Q: An aspartate on the target, RNA polymerase sigma-70 factor, pairs with both an arginine and a lysine of this 64-residue minibinder.

The target is: MAKHTLHIDTQLVQALKRGEAEALDALYDKYWEHLLAISYKFLKDKDHAEEVVQEVFISLWRRKDQLQIDNLPNYLATAVKFSTFRFLQSAKRRKEIEEAVYINEFVKADDKIEAKFLKEYVDGLVEELPTKCKLVFRLSRDEQMTNREISEELSISKKAVEWHITNALKAIRKGLKYLKIILF

The starting binder is: MKYFYYNGKEFSSDELLEIAEYIFKHMKNGKDAVLLFIIRLLKENKDDEDIIDFIVELIEKFLQ

Here is the predicted structure of the unmutated complex.
């Protein structure tokens, strides 16, 4: 059994190296249940385990020219374990990001007051801009118009639109630097 | 790629943009929620000169 399996695997790997996609399908059909069981043992989620197994075979296809495999079952089992580990680490980081989102909902009274003042301060910086600069900035952000659309709407060059947006951002940046120094 | 502190943990600027986008799209009054996010970033990164450039990016992207 094991020697016969290794001869079939050797033939399929050779076909894979020749770019024969049918060989990949055959290897998938042969090993997918075993690899799924390995990944599922750690993930406890069939859909995620299926994704991990699929990625193993995508990686096998990408690396087919570089393969030196003495024992394909062992190679695939090892690959699925490493891919499962990478999935778990990414899921842990995703949870940390989700936690950061939820903490933003716990509003301290001081933070809420400061956020209101920040909004009013930024609005005031925009209101102090030269008239054309203020108009271009509001069209870009409030109306979500492209520089081309603003250029056509106001009959000015796209370069002039870019210049106005750049100057608006410079003014905001300068105002925020001042705010940071004084209040924080 | 730059890194800043939020809630005592360090995040990349790309991760913080992802957080801000989620806050903006999915929380009640997304602009106010992003303003709170900005205040917290300012408080946790007082000594980092690069924080202002990142906050200008947040304002440009979410607050107008």
């Amino acid at each position: 059994m094991a020697k016969h399996t290794l001869h079939i695997d050797t033939q399929l790997v050779q076909a894979l190296k020749r770019g024969e996609a049918e060989a990949l399908d055959a290897l998938y059909d042969k090993y997918w249940e075993h690899l799924l069981a390995i990944s599922y043992k750690f993930l406890k989620d069939k859909d995620h385990a299926e994704e991990v197994v699929q990625e193993v075979f995508i990686s096998l296809w990408r690396r087919k020219d570089q393969l030196q495999i003495d024992n394909l079952p062992n190679y695939l089992a090892t690959a699925v374990k490493f891919s499962t580990f990478r999935f778990l680490q990414s899921a842990k980081r995703r949870k940390e990001i989700e936690e950061a989102v939820y903490i933003n909902e716990f509003v301290k009274a001081d933070d809420k007051i400061e956020a209101k003042f920040l909004k009013e301060y930024v609005d005031g910086l925009v209101e102090e801009l030269p008239t054309k600069c203020k108009l271009v900035f509001r069209l870009s952000r409030d109306e979500q118009m492209t520089n081309r659309e603003i250029s056509e709407e106001l009959s000015i060059s796209k370069k002039a639109v870019e210049w106005h947006i750049t100057n608006a951002l410079k003014a905001i940046r300068k105002g925020l630097k001042y705010l940071k120094i004084i209040l924080f | 790629m730059k890194y800043f502190y939020y809630n005592g943990k360090e995040f990349s600027s790309d991760e913080l943009l992802e957080i801000a986008e989620y806050i903006f799209k999915h929380m009640k009054n997304g602009k106010d929620a992003v303003l709170l996010f900005i205040i917290r970033l300012l408080k946790e990164n007082k000594d980092d000169e690069d924080i202002i450039d990142f906050i200008v990016e947040l304002i440009e992207k979410f607050l107008q």

How do they fit together?

A: All structures and outcomes here are computed, not measured. That aspartate is D111; residues numbered above 64 are the target's, and the others named are the binder's. The binder's strands and first helix lie along R93 to E105, its second helix crosses D111 to K119, and its third rests against L169 to K180.

Q: Which direction does binding move with F11L/L35M?

A: Nowhere; the prediction stays flat. Leucine gives up the second strand's aromatic packing against R93, I97 and A100, suggesting that ring is dispensable. M35 touches L118 and K119, as L35 does.

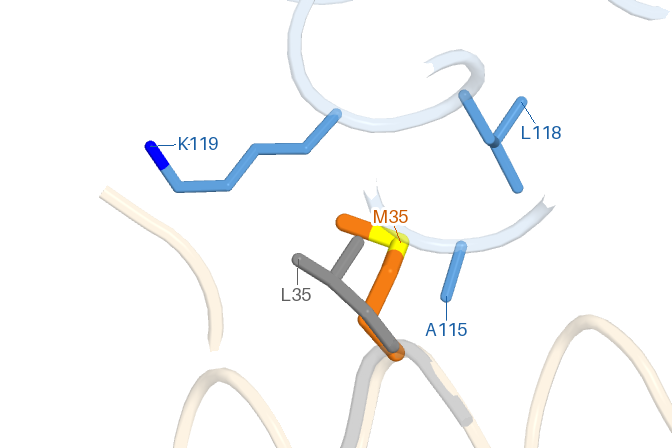
L35M is shown near A115, L118 and K119, with the old side chain gray, the new one orange and target residues blue. Here and below, any dashes link polar atoms that lie close in one sampled model; the text follows the consensus of the predictions, so the two can differ.

Q: Is binding enhanced by the I52L/Q64L mutant?

A: Yes, predicted binding is enhanced, making this the running best. In the third helix, L52 keeps L176, K177 and K180 and adds R173. Terminal L64 keeps F137 but leaves R141. Leucine may suit either patch, and the credit cannot be divided.

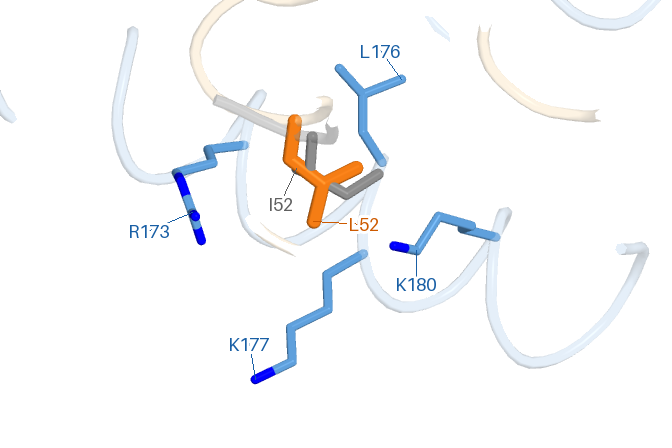
I52L is shown with target R173, L176, K177 and K180.

Q: In the model, does D14E/L52P tighten or loosen the complex?

A: Neither; it is about unchanged. Position 14 has no lasting target contact either way. Proline sheds the packing of L52, while a new E60 salt bridge to R173 and L64 contact with I172 may compensate.

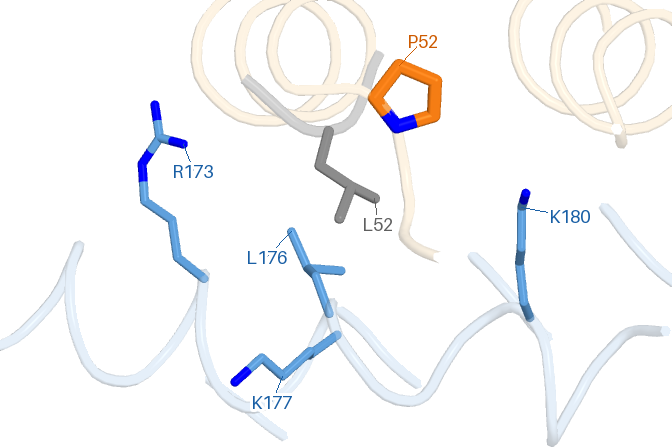
L52P is shown with target R173, L176, K177 and K180.

Q: Is E15G/K43L an upgrade?

A: No, a predicted downgrade. The swaps remove the charges pairing E15 with R93 and K43 with D111 and E114, and glycine may weaken the first helix. The mutant cannot be placed reliably on the target, so these explanations are tentative.

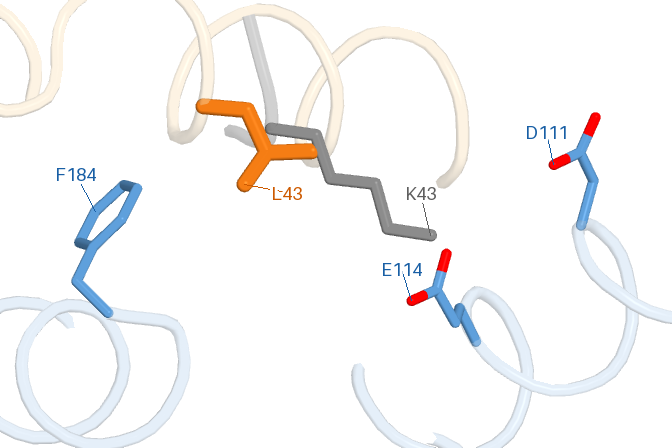
K43L is shown with target D111, E114 and F184.

Q: Does the binder bind better with L35A/L36E?

A: No, about the same in the model. In the second helix, the smaller A35 loses L118, and E36 loses the like-charged D111 while keeping V107, K112 and A115. A new salt bridge from D32 to K119 may offset this.

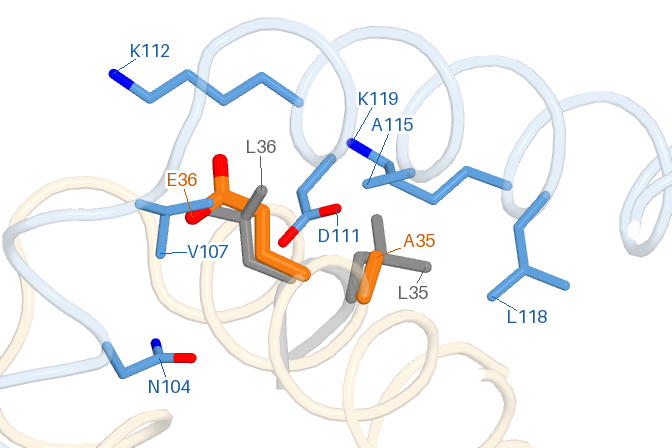
L35A/L36E is shown with target V107, D111, K112, A115, L118 and K119.

Q: Which way does binding move with Y6L/I19V?

A: It stays level in the prediction. On the first strand, leucine trades tyrosine's hydrogen bonds with A100 and N104 for packing against V101. V19 keeps I97 and exchanges V101 for R94, so this patch seems able to rearrange.

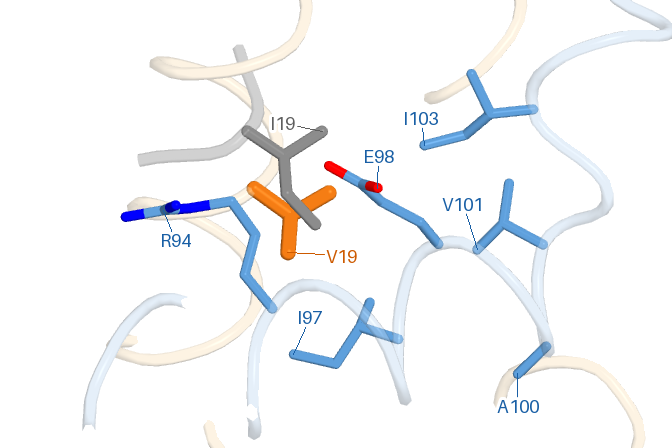
I19V is shown with target R94, I97 and V101.

Q: Does R40Q/E49M enhance binding?

A: No, predicted binding is essentially unaltered. Neutral glutamine loses arginine's salt bridge to D111 and its hydrogen bonds to the I103 and F106 backbone. M49 settles against K180, which E49 only grazes, perhaps making up the difference.

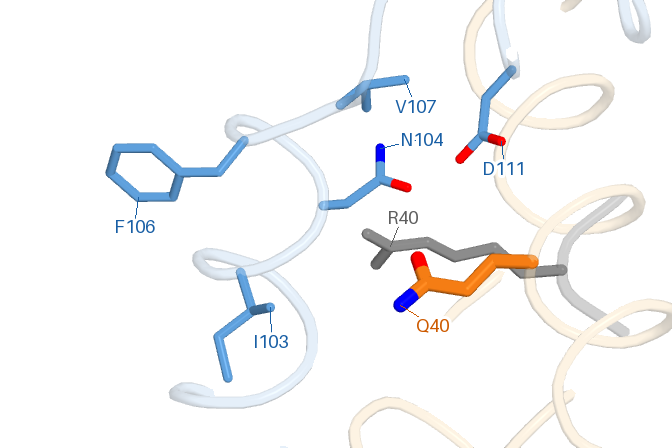
R40Q is shown with target I103, F106 and D111.

Q: Does I39V/R40K tighten or loosen the modelled complex?

A: Neither. V39 keeps E114 and A115, loses D111 and L118, and gains F184. K40 stays positive yet merely brushes I103, again suggesting that arginine's bonds can be spared.

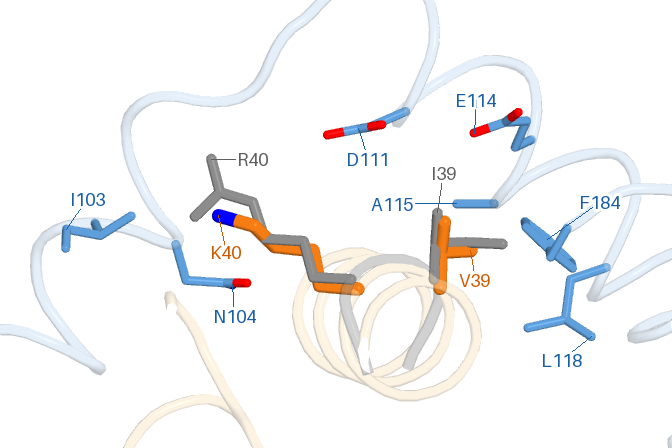
I39V/R40K is shown with target I103, D111, E114, A115, L118 and F184.

Q: Is K46W/V56D an upgrade?

A: No, a computed downgrade, with no dependable bound arrangement. In the running best, loop residue K46 makes a backbone hydrogen bond with K180, and V56 rests on L169 and R173. Burying a charge beside L169 may be costly, though the bulky tryptophan could also contribute.

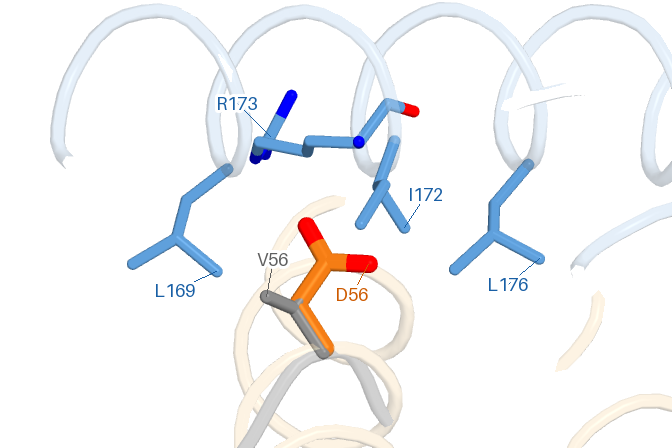
V56D, overlaid on the earlier design's pose, is shown with target L169, I172, R173 and L176.

Q: Does the binder bind better with F37Y/I59Q?

A: No, the prediction is about the same. Either ring at position 37 only skims N104. In the third helix, polar Q59 keeps V122 but loses isoleucine's contact with L176, at no evident cost.

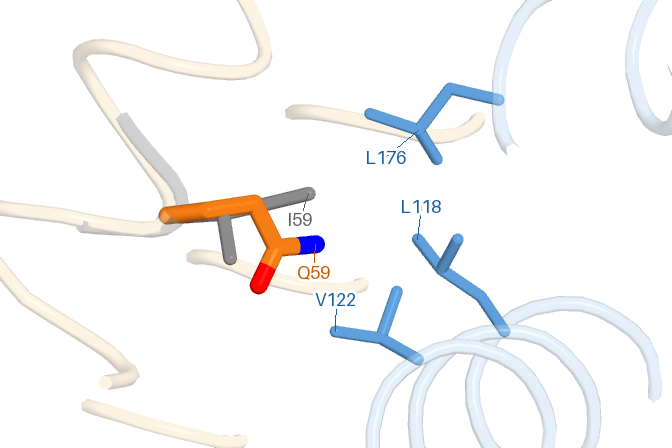
I59Q is shown with target L118, V122 and L176.

Q: Which direction does binding move with S12K/E60D?

A: Sharply upward in the prediction, and this becomes the running best. On the second strand, S12 grazes R93, whereas K12 has no lasting contact. The shorter D60 keeps the R141 salt bridge and L169 packing. Contacts shift around the first helix, but they do not explain so large a gain.

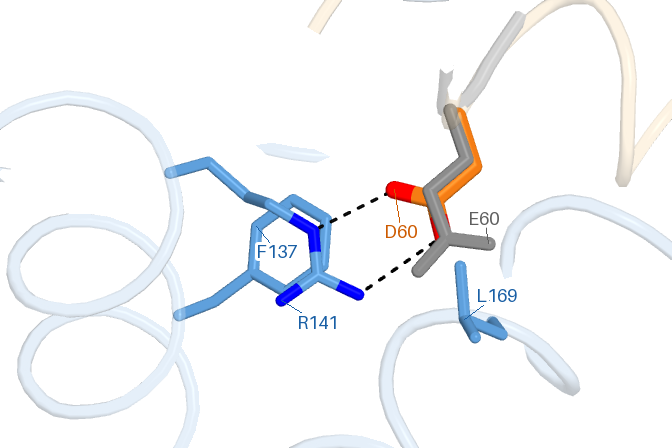
E60D is shown with target F137, R141 and L169.

Q: Is binding enhanced by F11H/L36W?

A: No, it is essentially unaltered in the model. F11 by now hardly reaches the target, and histidine makes no lasting contact. Despite its bulk, W36 keeps only V107 and K112, losing D111 and A115.

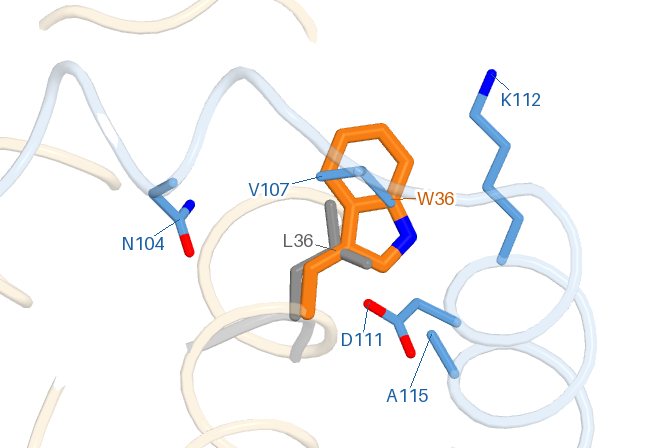
L36W is shown with target V107, D111, K112 and A115.

Q: Does N7L/I55L tighten or loosen the complex?

A: Neither; the modelled complex holds about as well. Loop position 7 touches I103 whether polar or hydrophobic. L55 eases away from L176, while R40 gains hydrogen bonds to N104.

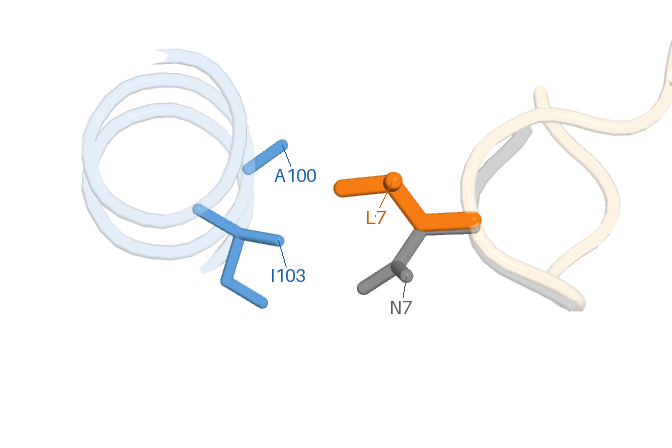
N7L is shown with target A100 and I103.

Q: Is L52M/V56I an upgrade?

A: No, a predicted downgrade. M52 leaves R173, L176 and K177 for K180, I56 trades L169 for L176, and I55 loses L176. Since proline at 52 loses its packing without penalty, extra bulk displacing the third helix is a plausible cause, though neither swap is isolated.

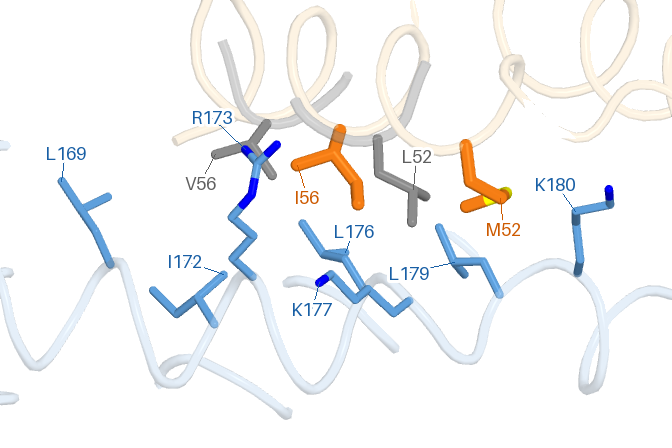
L52M/V56I is shown with target L169, R173, L176, K177 and K180.

Q: Does the binder bind better with E15D/L36I?

A: Yes, better in the prediction, giving a new running best. D15 forms a salt bridge with R93, which E15 by now scarcely reaches. I36 retains only V107, while R40 gains hydrogen bonds to I103 and N104. The benefit may come from these polar contacts, through either swap.

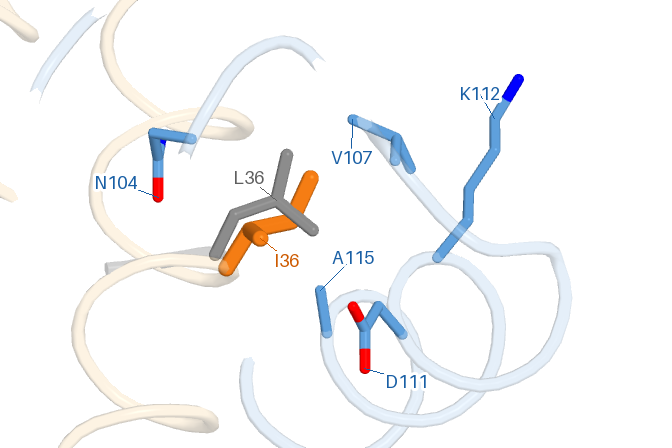
L36I is shown with target N104, V107, D111, K112 and A115.

Q: Which way does binding move with S13A/R40H?

A: Downward, in the model. Position 13 stays off the interface. H40 replaces arginine's network with a hydrogen bond to D111, and I19, I23 and M27 lose contacts too. Glutamine and lysine are tolerated in an earlier background, so the ring may fit poorly, or arginine may matter more now.

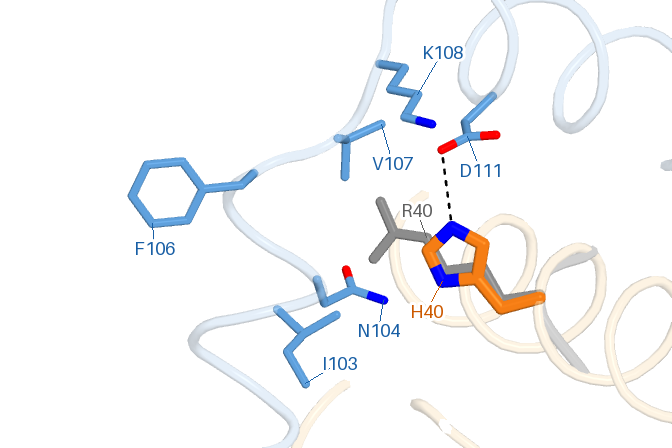
R40H is shown with target I103, N104, F106 and D111.

Q: Does K28P/D32E enhance binding?

A: No, computed binding is essentially unaltered. Loop position 28 has no lasting contact before or after. The longer E32 reaches K112, but K43 loses its salt bridge to D111.

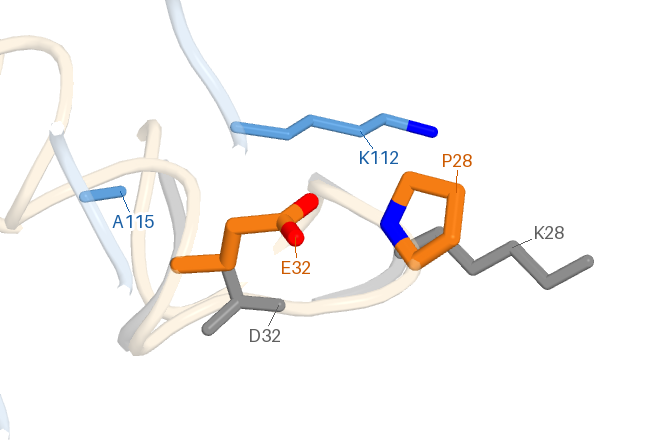
K28P/D32E is shown with target K112 and A115.

Q: In the model, does L42M/L64F tighten or loosen the complex?

A: Neither. M42 keeps K180 and adds F184, while F64 extends beyond V126 and F137 to V122, R141 and I172. Contacts lost at N7, K9 and I19 may cancel this broader packing.

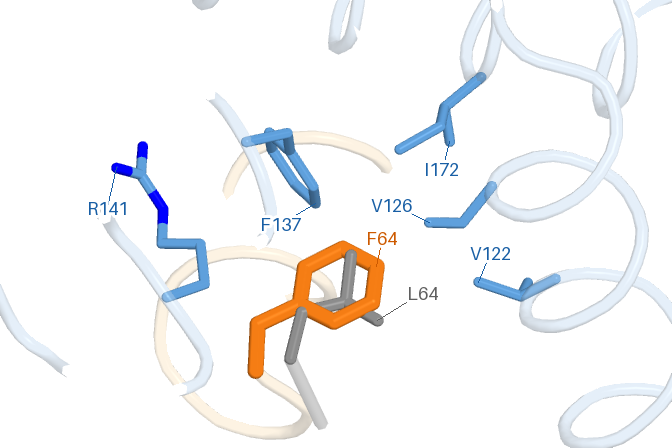
L64F is shown with target V122, V126, F137, R141 and I172.

Q: Which design comes out best overall?

A: The one carrying S12K/E15D/L36I/I52L/E60D/Q64L, predicted to bind far better than the start, with a confidently modelled interface.

Its sequence is: MKYFYYNGKEFKSDDLLEIAEYIFKHMKNGKDAVLIFIIRLLKENKDDEDILDFIVELIDKFLL

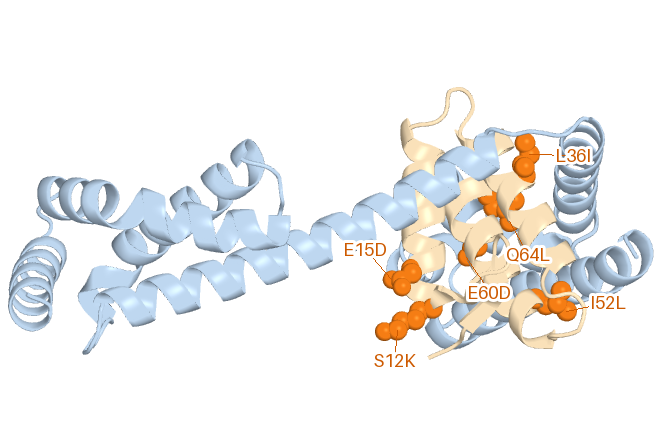
The whole final complex has the target pale blue, the binder pale orange and side chains that differ from the start as orange spheres.

Q: What does this target want from a binder?

A: The predictions favor moderately sized hydrophobic side chains flanked by complementary charges. Binder L35, I38 and I39 cover target L118, and I36 meets V107. L52, I55, V56 and I59 line the L169 to K180 helix, with L64 on F137. Aspartates at 15 and 60 pair with R93 and R141, K43 pairs with D111 and E114, and R40 links D111 to the nearby target backbone. K12 accompanies D60 in the largest gain, without an evident contact.

The swaps come in pairs, so the warnings do too: the predictions disfavor E15G/K43L, K46W/V56D, L52M/V56I and S13A/R40H. That suggests keeping the charges at 15 and 43, keeping position 56 small and nonpolar, and avoiding histidine at 40. Larger rings at 36 or 64 bring no predicted gain.